# Designing a minibinder against phosphoribosylglycinamide formyltransferase

The target is phosphoribosylglycinamide formyltransferase, an enzyme of purine biosynthesis.

Target sequence: MSKGRGTGDGGGCPPPPETRPARVAVLLSGRGSNFVALADGCARGEVPAEIVLVLSDRPDAPGLARARERGIPTRVIPRKGLGQQEQERQMVAAVRAAGTEWVCLAGYMRILGAEFVAAFPERILNIHPALLPAFPGREAQRQAFEYGVKVSGCTVHLVDAGCDTGPIVAQRAVPVLDDDTTETLAARILEQEHRAYAEALRLLLTRGWHVEGRRVVFG

Starting binder: RMSFEEFVRRTYRNVKDLGMTREQLEDFIMYLYFQEEASEEDYDKYSEYLRELKRLLDELLEEDRQ

Computed backbone of the complex, before any changes:
Amino acid sequence: MSKGRGTGDGGGCPPPPETRPARVAVLLSGRGSNFVALADGCARGEVPAEIVLVLSDRPDAPGLARARERGIPTRVIPRKGLGQQEQERQMVAAVRAAGTEWVCLAGYMRILGAEFVAAFPERILNIHPALLPAFPGREAQRQAFEYGVKVSGCTVHLVDAGCDTGPIVAQRAVPVLDDDTTETLAARILEQEHRAYAEALRLLLTRGWHVEGRRVVFG
Amino acid sequence: RMSFEEFVRRTYRNVKDLGMTREQLEDFIMYLYFQEEASEEDYDKYSEYLRELKRLLDELLEEDRQ
């Protein structure tokens, strides 16, 4: 590094630490492999964030156990019995009570309503297993495979009121191989999802950025 | 619509050589099933599906050893 801190006090006066880690809540409905990738990136210091809450709409989501193993607080707020509006009101309250600055969707299977989205403007992230705008919605890997694309991948984007329509933060491409099935393609994409999500969050936390129309512009 | 057992067997066959650990394989199959095939009602049965997946994987791994 070109830092010229050769003051002769070789006792290791490191640069001041960055500001405190950003506070992140993760929403998930199931397995949480993208949550685990984010959590591990935070724990290794690669992402200057701390996951302070994992919230699920399902009490049996395996991601909840993975959060508890890491000492991360968990909360279950089911939609069943409450309906969307009340569930999301409770979710907003829980996310705010945790002091959350960013919300990351990691396999959250419900569509967020406008009130939740409006509560965290430009502060909700999602990852989608296709190169948006291609193949939005469910079964994205199957859509790509069956269309016959030669390149697919994943997209990290800010969440707006639409489905998979918010400004794109980062993308990672993978090849589609001649001997692929939908399943082998999905596995290759998922490997890149784990890298893309942590990298996208790191960029948003460490660089200046703004939204210009539909573009997330760094710098 | 593919049954859960049919989905598990097909997915296992297609990805078994990718070097996943048992836990990774369970996670991947559940992820893909709930993304592609599951109805909204199926989400309420997540634990039941996970138990069945574990049973099927035990069978499939034993078959491959023979």

The site runs from the target's R31, R58 and R66, past M109 and R110, across the stretch from R138 to R142, to a helix bearing E183, A186, A187 and L190. The binder is a 66-residue, three-helix protein. Each step makes one or more substitutions in the reference, meaning the best design so far. All structures, and all verdicts on binding, come from computation rather than measurement.

1. What happens when T11->N, F28->K and D44->Q alter all three helices at once? Predicted binding is greatly reduced. In the reference, the binder's T11 rests against target E183, F28 covers target A186, A187 and L190, and D44 forms a salt bridge with target R58. The variant cannot be placed reliably, so its contacts are unknown. Putting a charged lysine on a nonpolar patch is a plausible cause, but any of the substitutions could contribute.

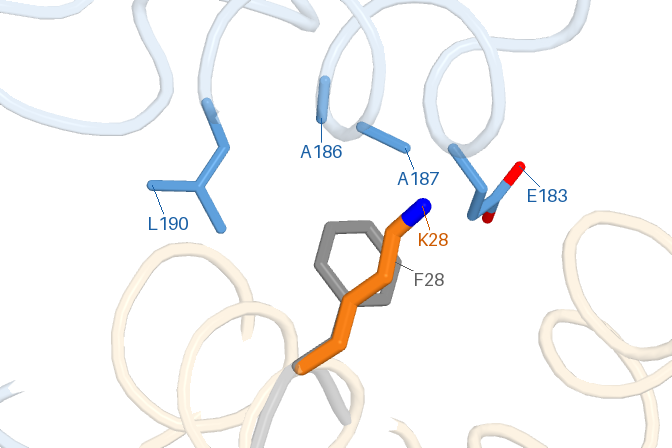
F28->K near target E183, A186, A187 and L190, with the variant overlaid on the earlier pose; old side chains are gray, new ones orange and target residues blue. Only one of the repeated predictions is pictured each time, with dashes for its possible hydrogen bonds; some don't hold up in repeat predictions, and the text doesn't count them.

2. How does D44->S, in helix 3, fare? It gives a poorer predicted binder. The aspartate pairs with target R58, whereas the short, neutral serine only grazes R58 and D60. The binder's E36 also stops packing against target R142. The weakened link to R58 is the likeliest explanation.

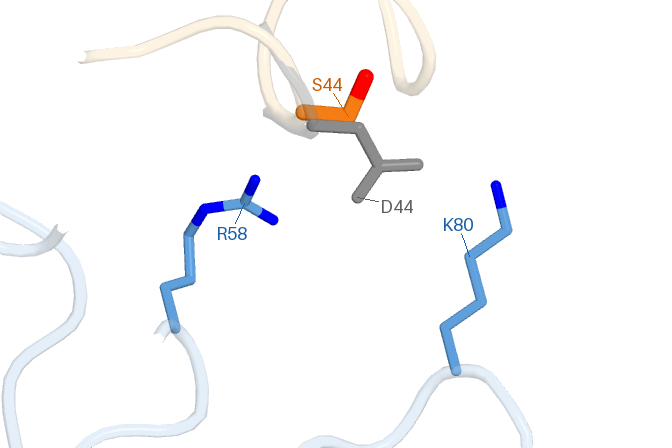
D44->S with target R58 and K80.

3. What does E23->Q do in helix 2? It is predicted to weaken binding. Glutamine keeps glutamate's shape, but the salt bridge to target R66 gives way to faint contact with R31 and R66. The binder's D44 also loses its bridge to target R58, although Y46 now leans on that arginine. Either lost pairing may matter.

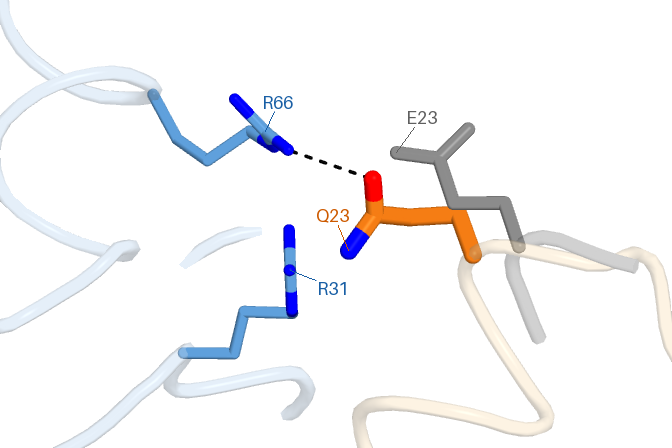
E23->Q with target R31 and R66.

4. And reversing a charge with D44->K? Predicted binding is essentially unchanged. A hydrogen bond involving the backbone replaces the salt bridge to target R58. Elsewhere, the binder's E26 pairs with target R31, D27 shifts its packing from R31 to S33, and S47 loses a backbone hydrogen bond with target D60. Negative charge at 44 thus seems dispensable when other contacts compensate. The reference keeps D44.

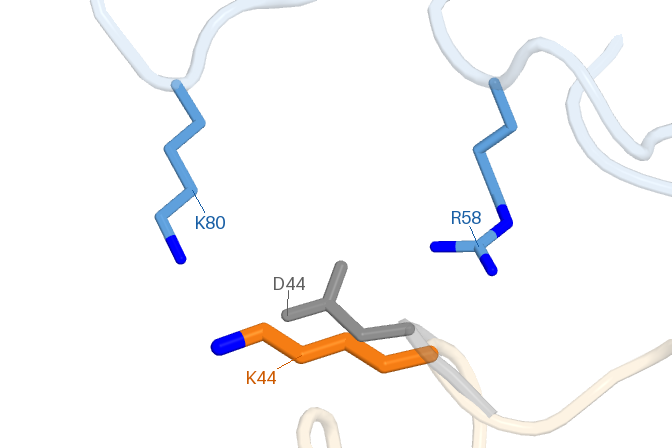
D44->K with target R58 and K80.

5. What comes of L32->M, in helix 2? The variant is a better predicted binder and becomes the reference. Leucine packs against target E183 and A186, methionine against A186 alone. The gains lie elsewhere, as the binder's N14 settles against target E183 and L18 against T184. The flexible, unbranched methionine may let helix 1 and the following loop sit more snugly.

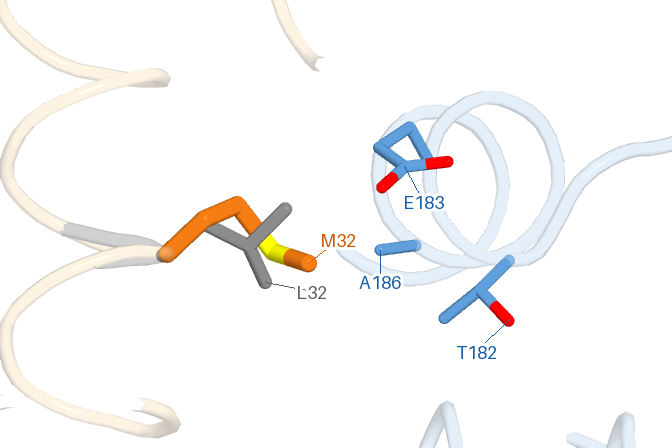
L32->M with target T182, E183 and A186.

6. How do Q35->N, E36->F and Y43->E perform together? They are predicted to weaken binding greatly. The binder's Q35 hydrogen-bonds with target R138 and Q141, while N35 makes only glancing contact. F36 lies against target E139, Q141, R142 and T182, but lacks the glutamate's salt bridge to R142 and backbone bond to R138. E43 keeps a backbone bond with target R58 but gives up tyrosine's packing on M109. The binder's N14, L18 and F34 lose packing too, so the cause cannot be singled out.

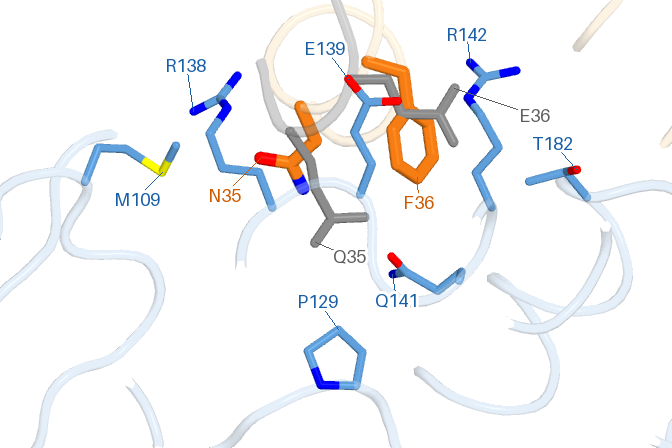
E36->F and Q35->N with target M109, P129, R138, E139, Q141, R142 and T182.

7. What about the conservative D44->N? Predicted binding is reduced. In this reference, aspartate holds target R58 through both a salt bridge and a backbone hydrogen bond, while asparagine scarcely reaches it. Together with the serine and lysine results, this suggests that keeping a polar link to R58 matters more here than the charge itself.

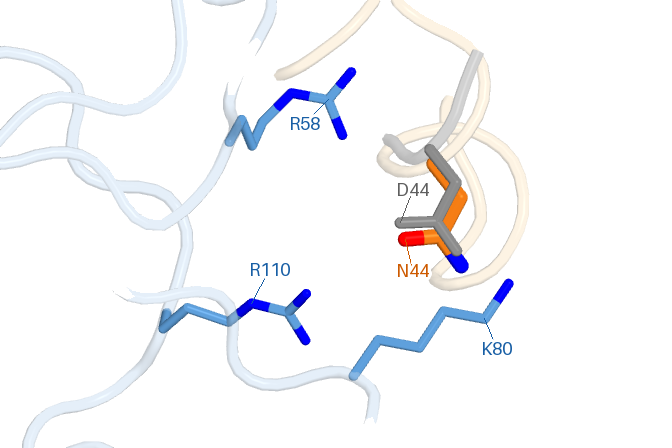
D44->N with target R58, K80 and R110.

8. What is the effect of L50->E, further along helix 3? Predicted binding is improved, and E50 is carried forward. Leucine only brushes target P62, but glutamate packs against it and forms a salt bridge with target R31. The binder's M30 also meets R31, while D27 moves its packing from R31 to S33. Giving that arginine an acidic partner apparently outweighs the loss of F34's contact with target M109 and D44's backbone bond with R58.

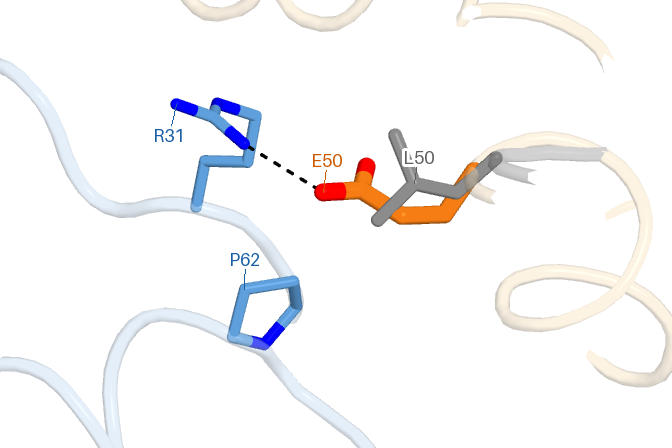
L50->E with target R31 and P62.

9. Where do Q35->N, E37->M and Y43->I lead? They yield a better predicted binder, and all three enter the reference. Q35 has only loose contacts by now, whereas N35 makes a backbone-to-backbone hydrogen bond with target E139 and a hydrogen bond with Q141. Position 37 merely skims target R138 with either side chain. I43 keeps tyrosine's backbone bond with target R58 and its packing on M109, but leans on R110 in place of R58. Nearby, the binder's F34 regains target M109, D44 pairs with R110 and Y46 packs on R58, though S47 loses a backbone bond with D60. The improvement belongs to the set as a whole.

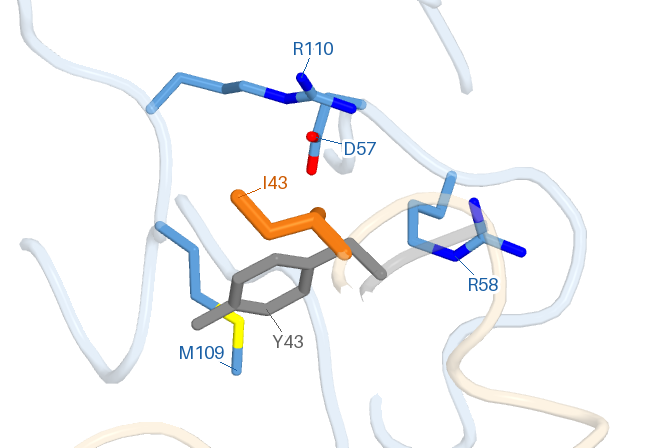
Y43->I with target D57, R58, M109 and R110.

10. How does the same position respond to I43->F? Binding is predicted to weaken. Phenylalanine contacts target S29, R58 and M109, but drops isoleucine's packing on R110 and its backbone bond with R58. The binder's E26 and F34 also lose packing, and E36 loses its backbone bond with target R138. The larger ring probably fits less comfortably than a compact, branched side chain and unsettles the surrounding interface.

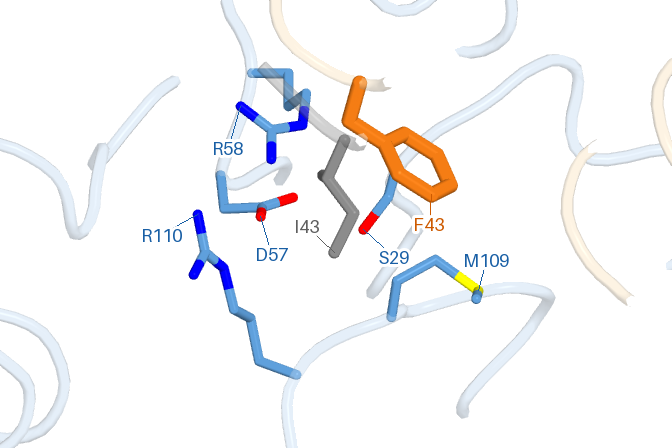
I43->F with target S29, D57, R58, M109 and R110.

11. What follows from reversing an earlier substitution with N35->Q? Predicted binding stays about level. Both amides hydrogen-bond to target Q141, and the backbone interaction simply moves from E139 to R138. The reference keeps N35, but this result suggests that Q35->N was not the main source of the gain in step 9.

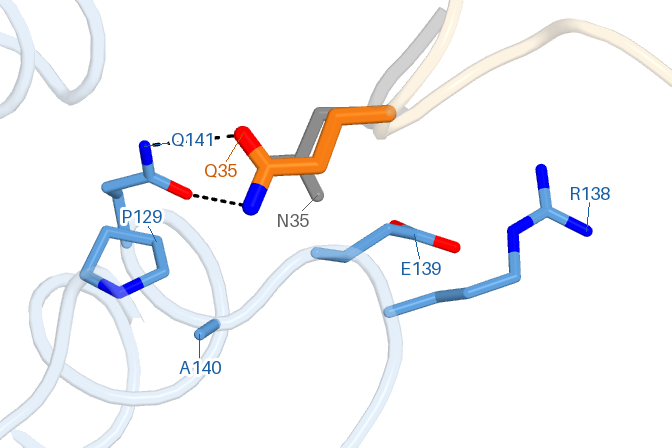
N35->Q with target P129, R138, E139, A140 and Q141.

12. What does E23->S bring? It makes no real difference to predicted binding, and E23 stays. Serine gives up the salt bridge and packing with target R66, but forms hydrogen bonds with both R31 and R66. The glutamine of step 3, tested in an earlier reference, hardly engaged either. Position 23 therefore seems to need a well-placed polar contact, with or without a charge.

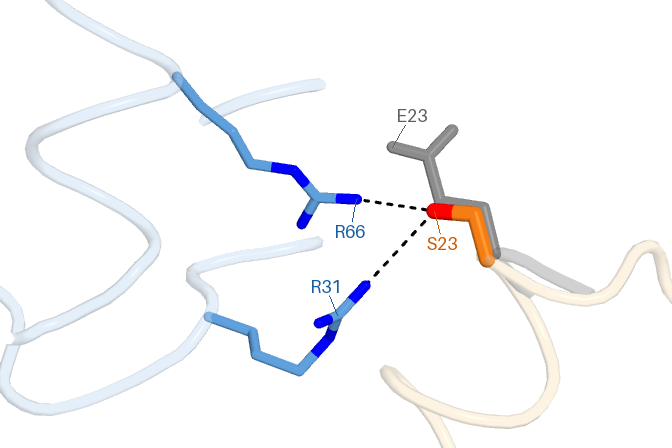
E23->S with target R31 and R66.

13. How does F28->I compare with the reference? It is a poorer predicted binder. Both side chains cover target A186 and A187, with isoleucine touching L190 instead of E183. The binder's V15, Y31 and M32 gain packing, while N14 loses it at target E183 and I43 at R110. That exchange does not clearly explain the result, though a broad ring may fill this patch better.

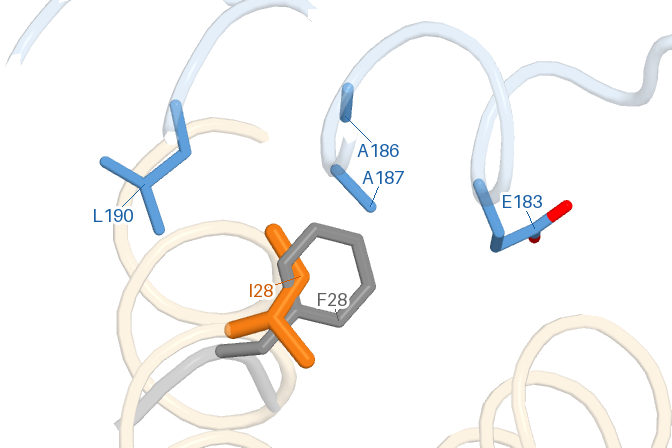
F28->I with target E183, A186, A187 and L190.

14. What does K45->R, in helix 3, amount to? Predicted binding is much the same, and K45 is retained. Both side chains are long and positive, and neither does more than graze target R58. This position appears to sit at the margin of the interface.

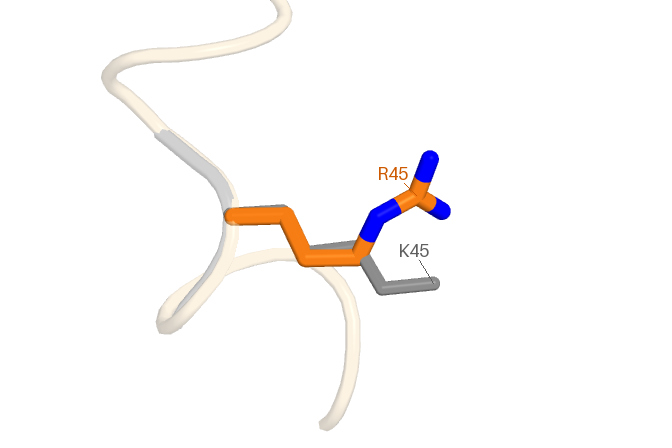
K45->R, with no target residue near enough to be drawn.

15. What results from combining T11->R, Y31->L and K45->W? The variant is a far poorer predicted binder. R11 packs on target E183 as threonine does, but brings positive charge close to target R142, and the binder's R10 loses its salt bridge to E183. L31 keeps tyrosine's packing on target L190 but cannot make its hydrogen bonds to Q141 and E193. W45 has no lasting contact. New packing by the binder's Y12, M20 and F28 does not compensate. Repulsion and lost hydrogen bonds are both plausible causes.

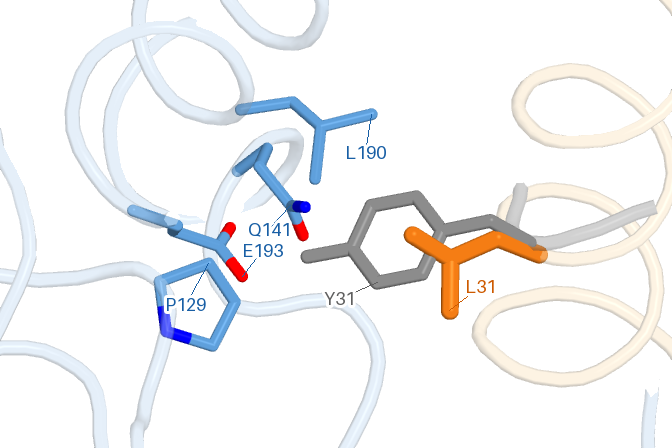
Y31->L with target P129, Q141, L190 and E193.

16. How does the design respond to E36->Y, I43->E and L56->E? Predicted binding falls sharply. Y36 rests against target E139 and R142 without the glutamate's salt bridge or its backbone bond to R138. E43 gains a salt bridge with target R58 but abandons M109 and R110. Position 56 makes no persistent contact either way. The binder's N14 also loses its hydrogen bond to target E183, and D44 its bridge to R110. As in step 6, an aromatic at 36 accompanies glutamate at 43, so their effects cannot be separated.

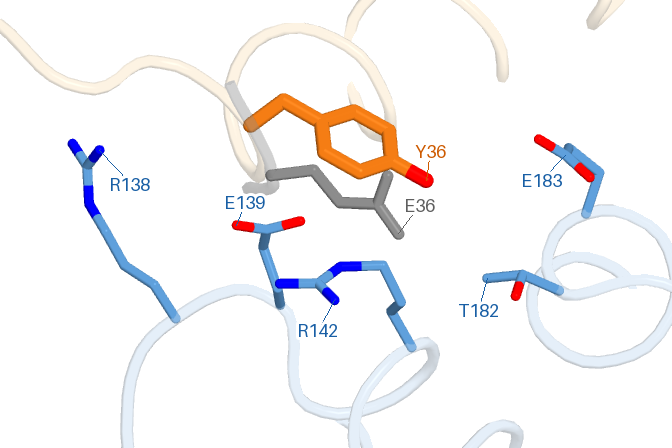
E36->Y with target R138, E139, R142, T182 and E183.

17. What do L18->S and M20->A, in the loop after helix 1, do alongside E40->M in helix 3? Together they are predicted to weaken binding substantially. The binder's L18 packs on target T184 and M20 brushes A187, but their smaller replacements make no sustained contact. Position 40 only skirts target R110, before and after. N14 and I43 lose packing, while F28 gains target L190. Stripping nonpolar bulk from the loop may loosen this end of the interface, though no substitution is tested alone.

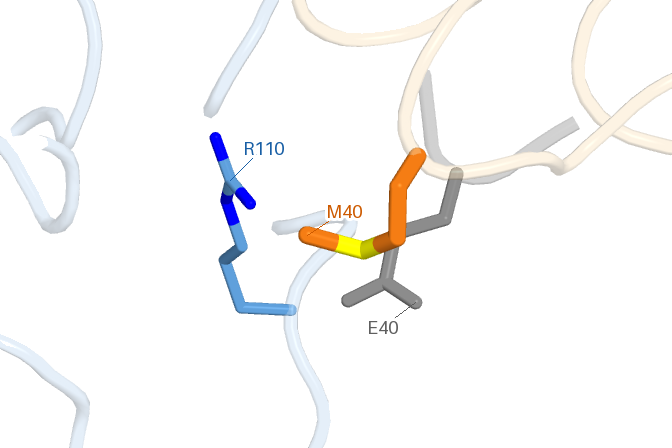
E40->M with target R110.

The best design overall comes from step 9. It carries L32->M, Q35->N, E37->M, Y43->I and L50->E, and is a far better predicted binder than the start, with a confidently modelled interface.

Final binder: RMSFEEFVRRTYRNVKDLGMTREQLEDFIMYMYFNEMASEEDIDKYSEYERELKRLLDELLEEDRQ

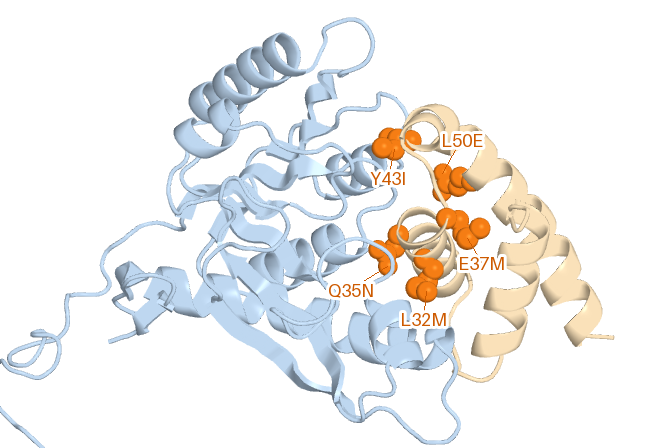
The final complex, with the target pale blue, the binder pale orange and side chains that differ from the start as orange spheres.

The predictions favor a binder that meets the target's arginines with acidic or hydrogen-bonding side chains. The binder's E26, D27 and E50 pair with target R31, and E23 and D27 with R66, although serine also serves at 23. D44 links target R58 and R110, and E36 pairs with R142.

Nonpolar contacts complete the fit. The predictions favor phenylalanine at binder position 28 and methionine at 32, both over target A186, and isoleucine at 43 against M109 and R110. Either asparagine or glutamine at 35 can hydrogen-bond to target Q141. The best design also keeps R10, T11, N14 and V15 around target E183, L18 on T184, Y31 bonded to Q141 and E193, and Y46 across G30, R31, R58, P62 and M109, though none of these is tested singly.

The substitutions to avoid, by prediction, are glutamine at 23, isoleucine at 28, phenylalanine at 43, and serine or asparagine at 44. Lysine at 28, arginine at 11, leucine at 31, aromatics at 36, glutamate at 43 and small residues at 18 and 20 also warrant caution, but that evidence comes only from combined substitutions.